# Designing a minibinder for ARL4D

The binder covers a patch of ADP-ribosylation factor-like protein 4D (ARL4D) where strands and loops meet a short helical stretch. The patch mixes aromatic and aliphatic side chains with several positively charged ones.

Target sequence: MGNHLTEMAPTASSFLPHFQALHVVVIGLDSAGKTSLLYRLKFKEFVQSVPTKGFNTEKIRVPLGGSRGITFQVWDVGGQEKLRPLWRSYTRRTDGLVFVVDAAEAERLEEAKVELHRISRASDNQGVPVLVLANKQDQPGALSAAEVEKRLAVRELAAATLTHVQGCSAVDGLGLQQGLERLYEMILKRKKAARGGKKRR

Starting binder, with 73 residues and three helices: SEDEYIWELMGRVQILIYQKYQRGELDNFSSERLEELFEEVMEIIEKGAENGEDPDDVFSEVKELIHRYIREQ

Here is the predicted structure of the unmutated complex.
Amino acid sequence: MGNHLTEMAPTASSFLPHFQALHVVVIGLDSAGKTSLLYRLKFKEFVQSVPTKGFNTEKIRVPLGGSRGITFQVWDVGGQEKLRPLWRSYTRRTDGLVFVVDAAEAERLEEAKVELHRISRASDNQGVPVLVLANKQDQPGALSAAEVEKRLAVRELAAATLTHVQGCSAVDGLGLQQGLERLYEMILKRKKAARGGKKRR
Amino acid sequence: SEDEYIWELMGRVQILIYQKYQRGELDNFSSERLEELFEEVMEIIEKGAENGEDPDDVFSEVKELIHRYIREQ
């Protein structure tokens, strides 16, 4: 009877879905391009950017971690100012956080910085890896990933959590796979550290 | 799974809240009041997941809570 749980695993959880199904929440200011990025990842093509209806969720298979890839369950949460208090409820049990920034709209970067730091420093989100997507790199005047990292002060977060800033575009798809690969590595690194701490129990 | 239960209900709540937002029903909420509302919403959902409650019953409870907060504004 003592090994019942370990012997039940083969049929229902050969994958061990909890190891392969990763929860990722996508947030950012309104009009940062979150929905277009989600659809680009899902369909491998550009879908005309329209205002979010408030909520989208998708399962996205990314070719990582082996021949079958890894499934991210992605949640696109509305970015309108009135709705930002909701973000914490969606991020509190996530494996990874994606913060999307319009790199071509420099005038809102200070607003984005405030929101990024507020959500990343929330007590419920301590240690959750953060991928910052500097989106809209296809547009003239878009700030580089390095410039966005500086303007958002992402290095200040790096003392408390794993971070990466990645330039990307939903229009041409550049940077998206690379960003998700880095996010996956950060999630695994965090999970490995947590498992190491539990070995003695 | 409890995660799927919780995420399913959170999705239904987000749709409802966005509709309220579009209708102007959230205009008078402070950020603090919205956070209080959502802390209670999450407590209800998580308790329902732990206790195996019917998701439809849990969502009905959440809807009444949201409507009560709106009336109090």

Every structure and binding outcome here is computed, and nothing has been measured. Each round makes swaps in the binder and compares the result with the parent sequence, the best design up to that point.

## Round 1: Y to L at position 21, F to E at position 29

With these swaps, is predicted binding tightened or loosened?

Prediction: Loosened, by the look of it. In helix 1, L21 still meets target Q80, K82 and L83, while E29, in the following loop, keeps the backbone hydrogen bond to K82. Losing two aromatic rings may weaken packing, but neither swap can be blamed individually.

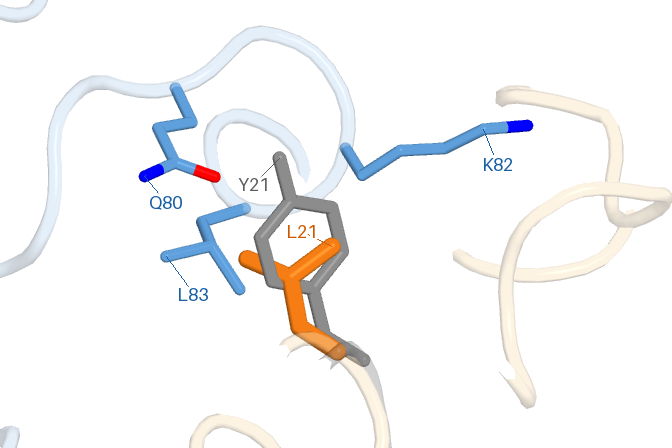
Y to L at position 21 beside target Q80, K82 and L83, with the old side chain gray, the new one orange and target residues blue. The close-ups each come from a single predicted structure, whose polar contacts are dashed; the text follows the consensus of the predictions, so the two can differ.

## Round 2: L to E at position 26

Judge the E26 variant: does predicted binding drop?

Prediction: Yes, it drops. This loop residue trades its backbone hydrogen bond to target K82 for packing against it. Binder D27 gains a salt bridge to K82, but F29 loses its backbone bond, suggesting that the charge pair cannot replace the loop's original grip.

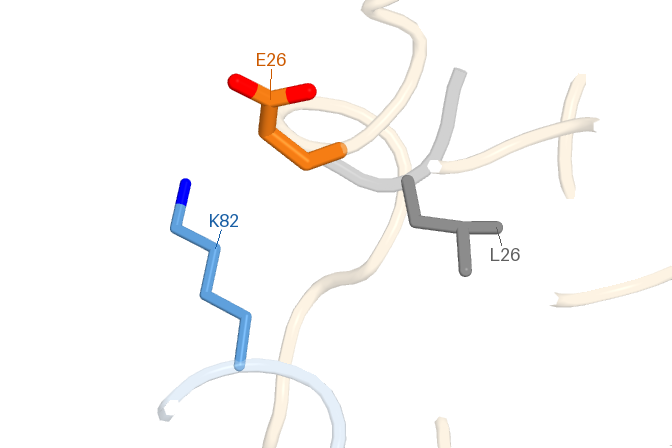
L to E at position 26 near target K82, with the old binder overlaid on the new pose.

## Round 3: L to M at position 26

Claim: the M26 variant is a better predicted binder than the parent sequence. Agree or disagree?

Prediction: Disagree; it binds worse. Although still hydrophobic, M26 has no lasting target contact. The binder shifts, losing hydrogen bonds to target H23 and Y90. Both replacements forfeit position 26's backbone bond to K82, so leucine may help shape the loop.

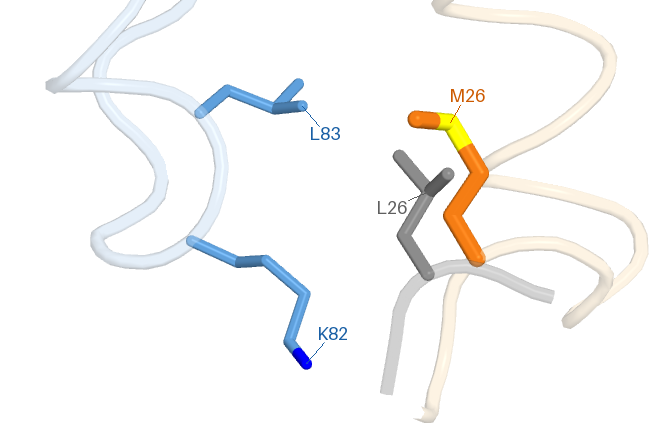
L to M at position 26 near target K82 and L83.

## Round 4: F to M at position 38

Would the binder be expected to bind better or worse with M38?

Prediction: Better. From helix 2, methionine packs against target L86 and S89, as phenylalanine did. Binder L34 now reaches L86 too, although Q14 loses a hydrogen bond to target Y90. A flexible side chain may let the helix settle more closely. M38 is carried forward.

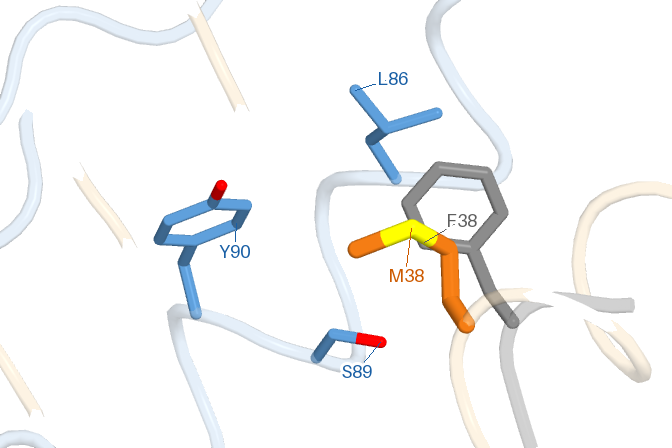
F to M at position 38 beside target L86, S89 and Y90.

## Round 5: I to V at position 6, Y to D at position 18

True or false: these swaps would boost predicted affinity.

Prediction: False; affinity goes down. Both lie in helix 1. V6 keeps isoleucine's contact with target R93, but D18 only grazes K53 and L83, where tyrosine covered both along with G54 and F55. Losing that broad ring is the likelier cause, though it is not tested alone.

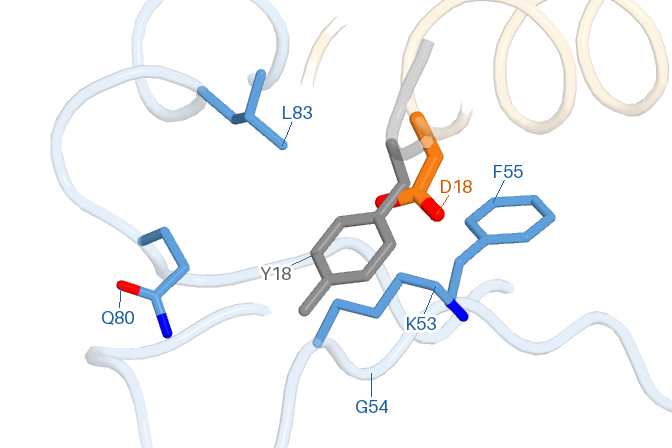
Y to D at position 18 near target K53, G54, F55 and L83.

## Round 6: W to Y at position 7

Which better describes the Y7 variant: a stronger predicted binder than the parent sequence, or a weaker one?

Prediction: Neither; it binds equivalently. The smaller ring in helix 1 still rests on target H23 and W75 but gives up packing on V25, Y90 and R93. A hydrogen bond to the R93 backbone replaces one to H23, perhaps compensating. The parent sequence keeps W7.

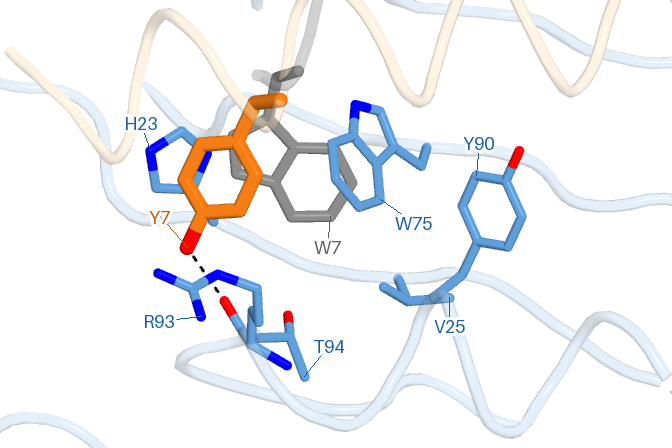
W to Y at position 7 near target H23, V25, W75, Y90 and R93.

## Round 7: Y to Q at position 21

With Q21, is predicted binding tightened or loosened?

Prediction: Loosened, it appears. Glutamine keeps target K82 and L83 but misses Q80, and binder Y18 slips off L83. Together with round 1, this suggests that a large ring suits the position.

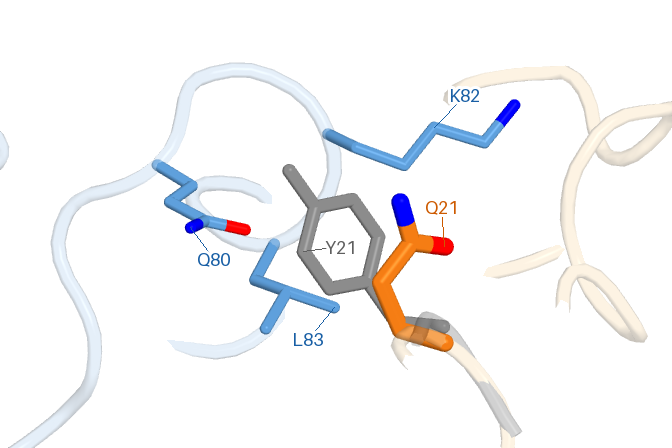
Y to Q at position 21 beside target Q80, K82 and L83.

## Round 8: W to Y at position 7, Q to W at position 14

Judge the Y7/W14 variant: does predicted binding drop?

Prediction: No, it climbs. In helix 1, Q14 packed only on target F55 and V77. W14 adds G54, G78, L83, L86 and Y90, and its ring can donate the new hydrogen bond to the G54 backbone. Since Y7 alone was neutral and repeats its contacts here, tryptophan filling this largely hydrophobic pocket probably explains the gain. Both swaps are carried forward.

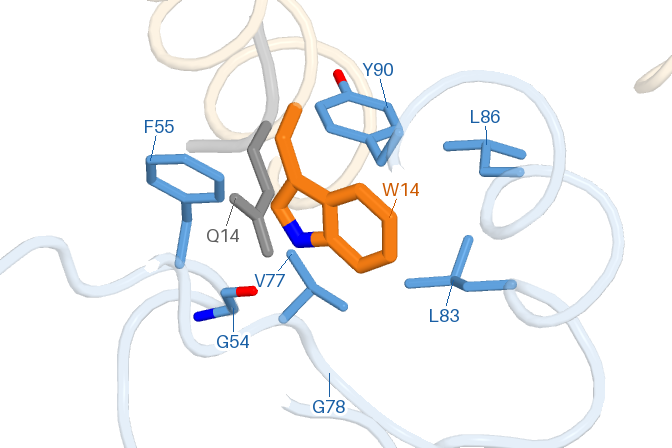
Q to W at position 14 among target G54, F55, V77, G78, L83, L86 and Y90.

## Round 9: M to K at position 10

Claim: the K10 variant is a better predicted binder. Agree or disagree?

Prediction: Disagree; it binds worse. Lysine keeps methionine's packing on target W75 and Y90 but not S89, and the helix 1 residues D3 and I6 let go of target R93. A positive charge may sit less comfortably between aromatic rings and nearby arginines.

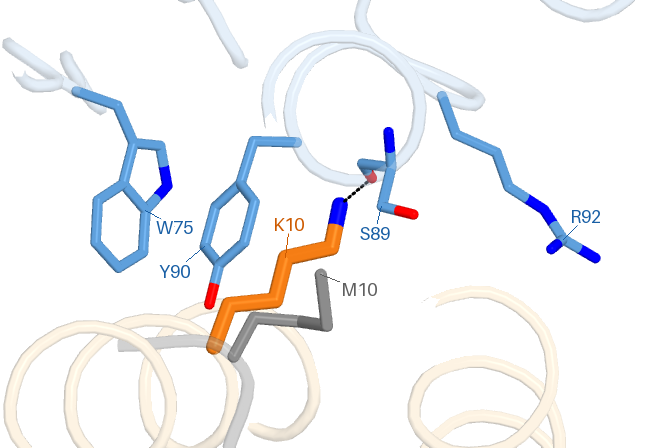
M to K at position 10 near target W75, S89, Y90 and R92.

## Round 10: M to K at position 10, I to V at position 45

Would these swaps make predicted binding better or worse?

Prediction: Worse, apparently. K10 now hydrogen-bonds to the target S89 backbone, but binder I6 and E46 lose target R93. Position 45, in helix 2, stays off the interface with either residue, so lysine is again the likelier cause.

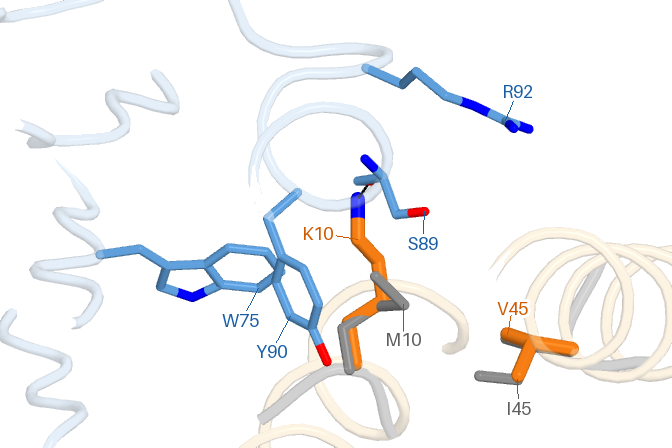
M to K at position 10 and I to V at position 45, with target W75, S89, Y90 and R92.

## Round 11: R to L at position 23, S to D at position 31

True or false: these swaps would raise predicted affinity.

Prediction: False; affinity stays level. Binder position 23, in helix 1, makes no regular target contact either way. In helix 2, D31 leans on target P85 as serine did. Neither swap is kept.

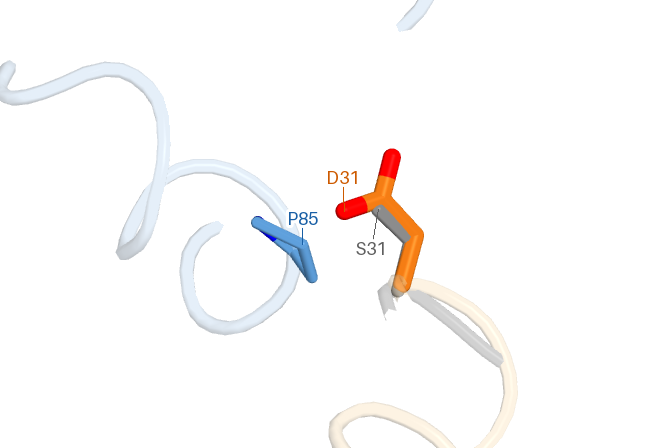
S to D at position 31 beside target P85.

## Round 12: F to M at position 29, S to D at position 31

Is the M29/D31 variant a stronger predicted binder, or a weaker one?

Prediction: Neither; it binds comparably. D31 again touches target P85, and M29 preserves the bond to K82, which uses the backbone and so need not depend on a ring. The parent sequence stands.

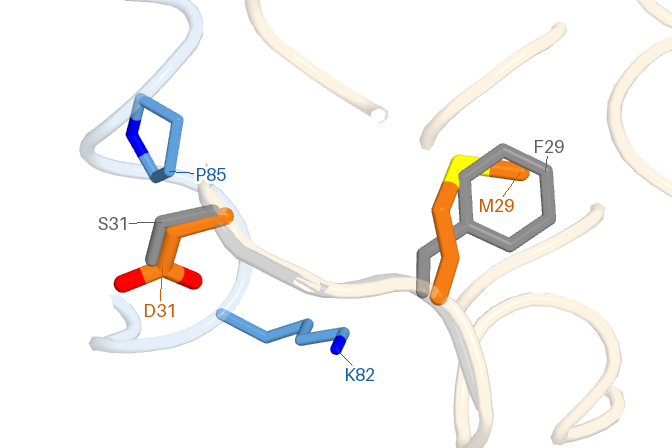
F to M at position 29 and S to D at position 31 near target K82 and P85.

## Round 13: M to V at position 42, F to M at position 59

With these swaps, is predicted binding tightened or loosened?

Prediction: Seemingly neither. The shorter V42, in helix 2, keeps target R92 but misses S89, and binder E39 loses its salt bridge to R92. These contacts look dispensable. Position 59, in helix 3, remains outside the interface. Neither swap is kept.

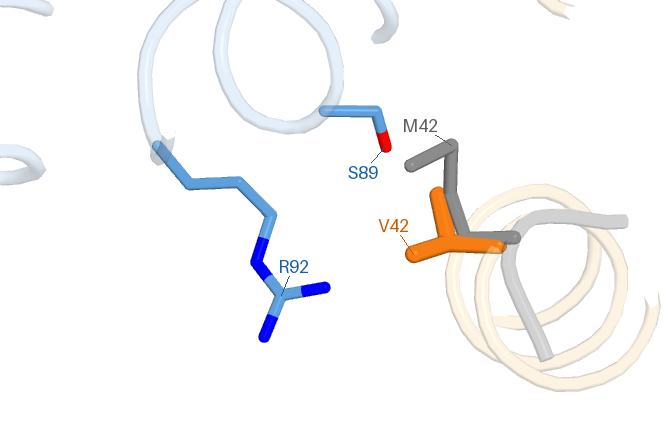
M to V at position 42 beside target S89 and R92.

## Round 14: S to D at position 31

Judge the D31 variant: does predicted binding drop?

Prediction: No, it holds steady. Packing on target P85 persists. As in rounds 11 and 12, binder D27 loses its backbone bond to target K82 without evident cost. S31 stays.

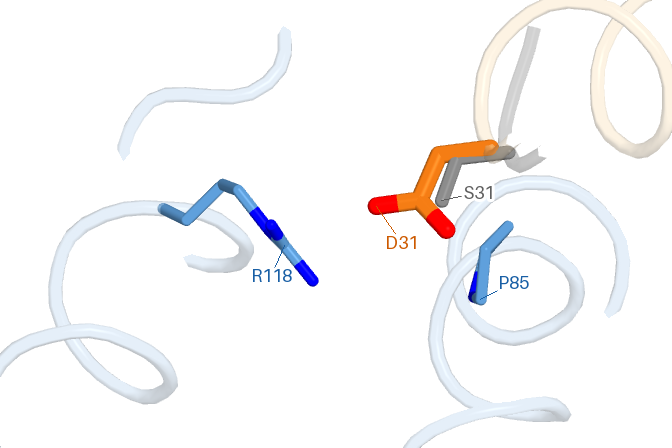
S to D at position 31 with target P85 and R118.

## Round 15: M to K at position 10, I to M at position 17

Claim: the K10/M17 variant is a better predicted binder. Agree or disagree?

Prediction: Disagree; it's about equal. K10 makes its round 10 contacts, and M17, in helix 1, packs on target L86 like isoleucine. M17 may offset the lysine, perhaps through new packing of binder L26 on target K82, but the contacts leave this unsettled. The parent sequence is unchanged.

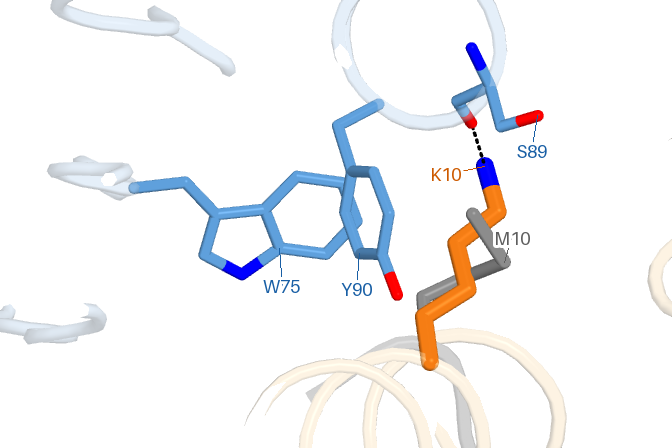
M to K at position 10 near target W75, S89 and Y90.

## Round 16: Y to R at position 7, M to F at position 10

Would the binder be expected to bind better or worse after these swaps?

Prediction: Worse, it seems. R7 still packs on target H23 and W75 but loses the bond to the R93 backbone, while F10 keeps methionine's contacts. Either the added charge near R93 or the rigid ring could be responsible.

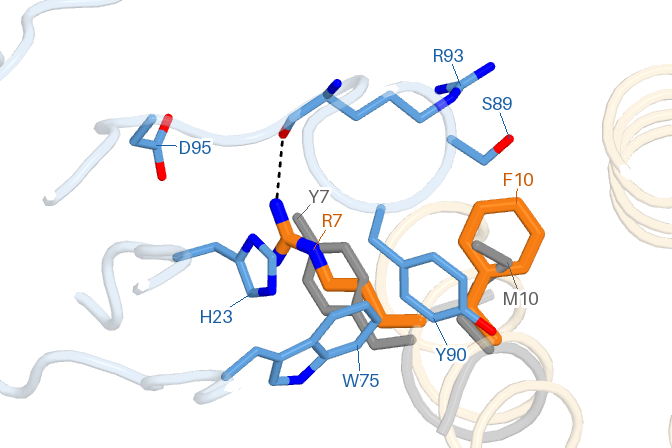
Y to R at position 7 and M to F at position 10 near target H23, W75, S89, Y90 and R93.

## Round 17: M to V at position 42, R to E at position 68

True or false: these swaps would boost predicted affinity.

Prediction: False; affinity stays level. V42 again touches target R92 but not S89, and the charge reversal in helix 3 makes no stable target contact. Neither swap is kept.

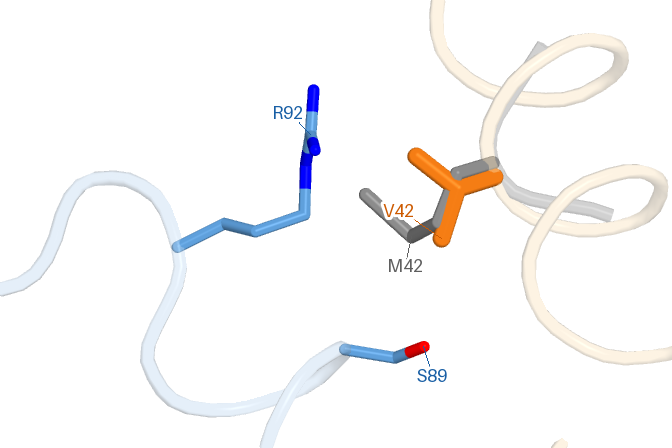
M to V at position 42 near target S89 and R92.

## What the predictions favor

The best design comes from round 8 and carries Y7, W14 and M38. It is predicted to bind far better than the start, with a confidently modelled interface.

Final binder: SEDEYIYELMGRVWILIYQKYQRGELDNFSSERLEELMEEVMEIIEKGAENGEDPDDVFSEVKELIHRYIREQ

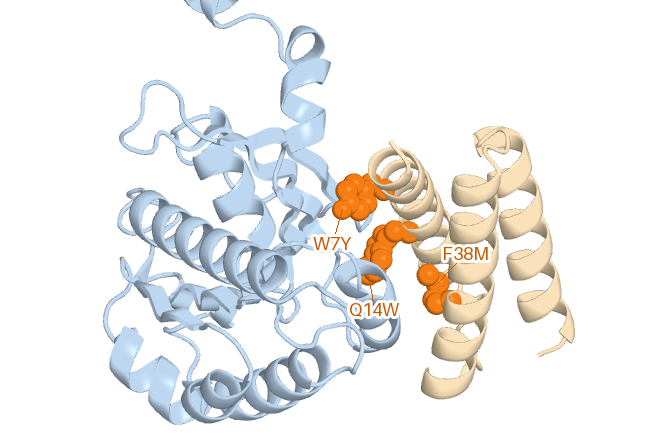
The final complex, with the target pale blue, the binder pale orange and side chains that differ from the start as orange spheres.

The predictions favor an aromatic face on helix 1: W14 in the pocket around target F55, V77, L83 and Y90, Y18 over K53 and G54, Y21 against Q80 and K82, and either W or Y at position 7 beside H23 and W75. Methionine suits position 10, against target W75 and Y90, and position 38, against L86 and S89. Leucine at 26 appears to support the loop's backbone grip on target K82.

Acidic binder residues pair with target R92 and R93, though the E39 bridge seems expendable, and positions 31 and 42 tolerate the swaps tried. The predictions argue against shrinking the rings at 18 and 21, replacing L26, or placing positive charge at 7 or 10, where no variant improved on its parent sequence.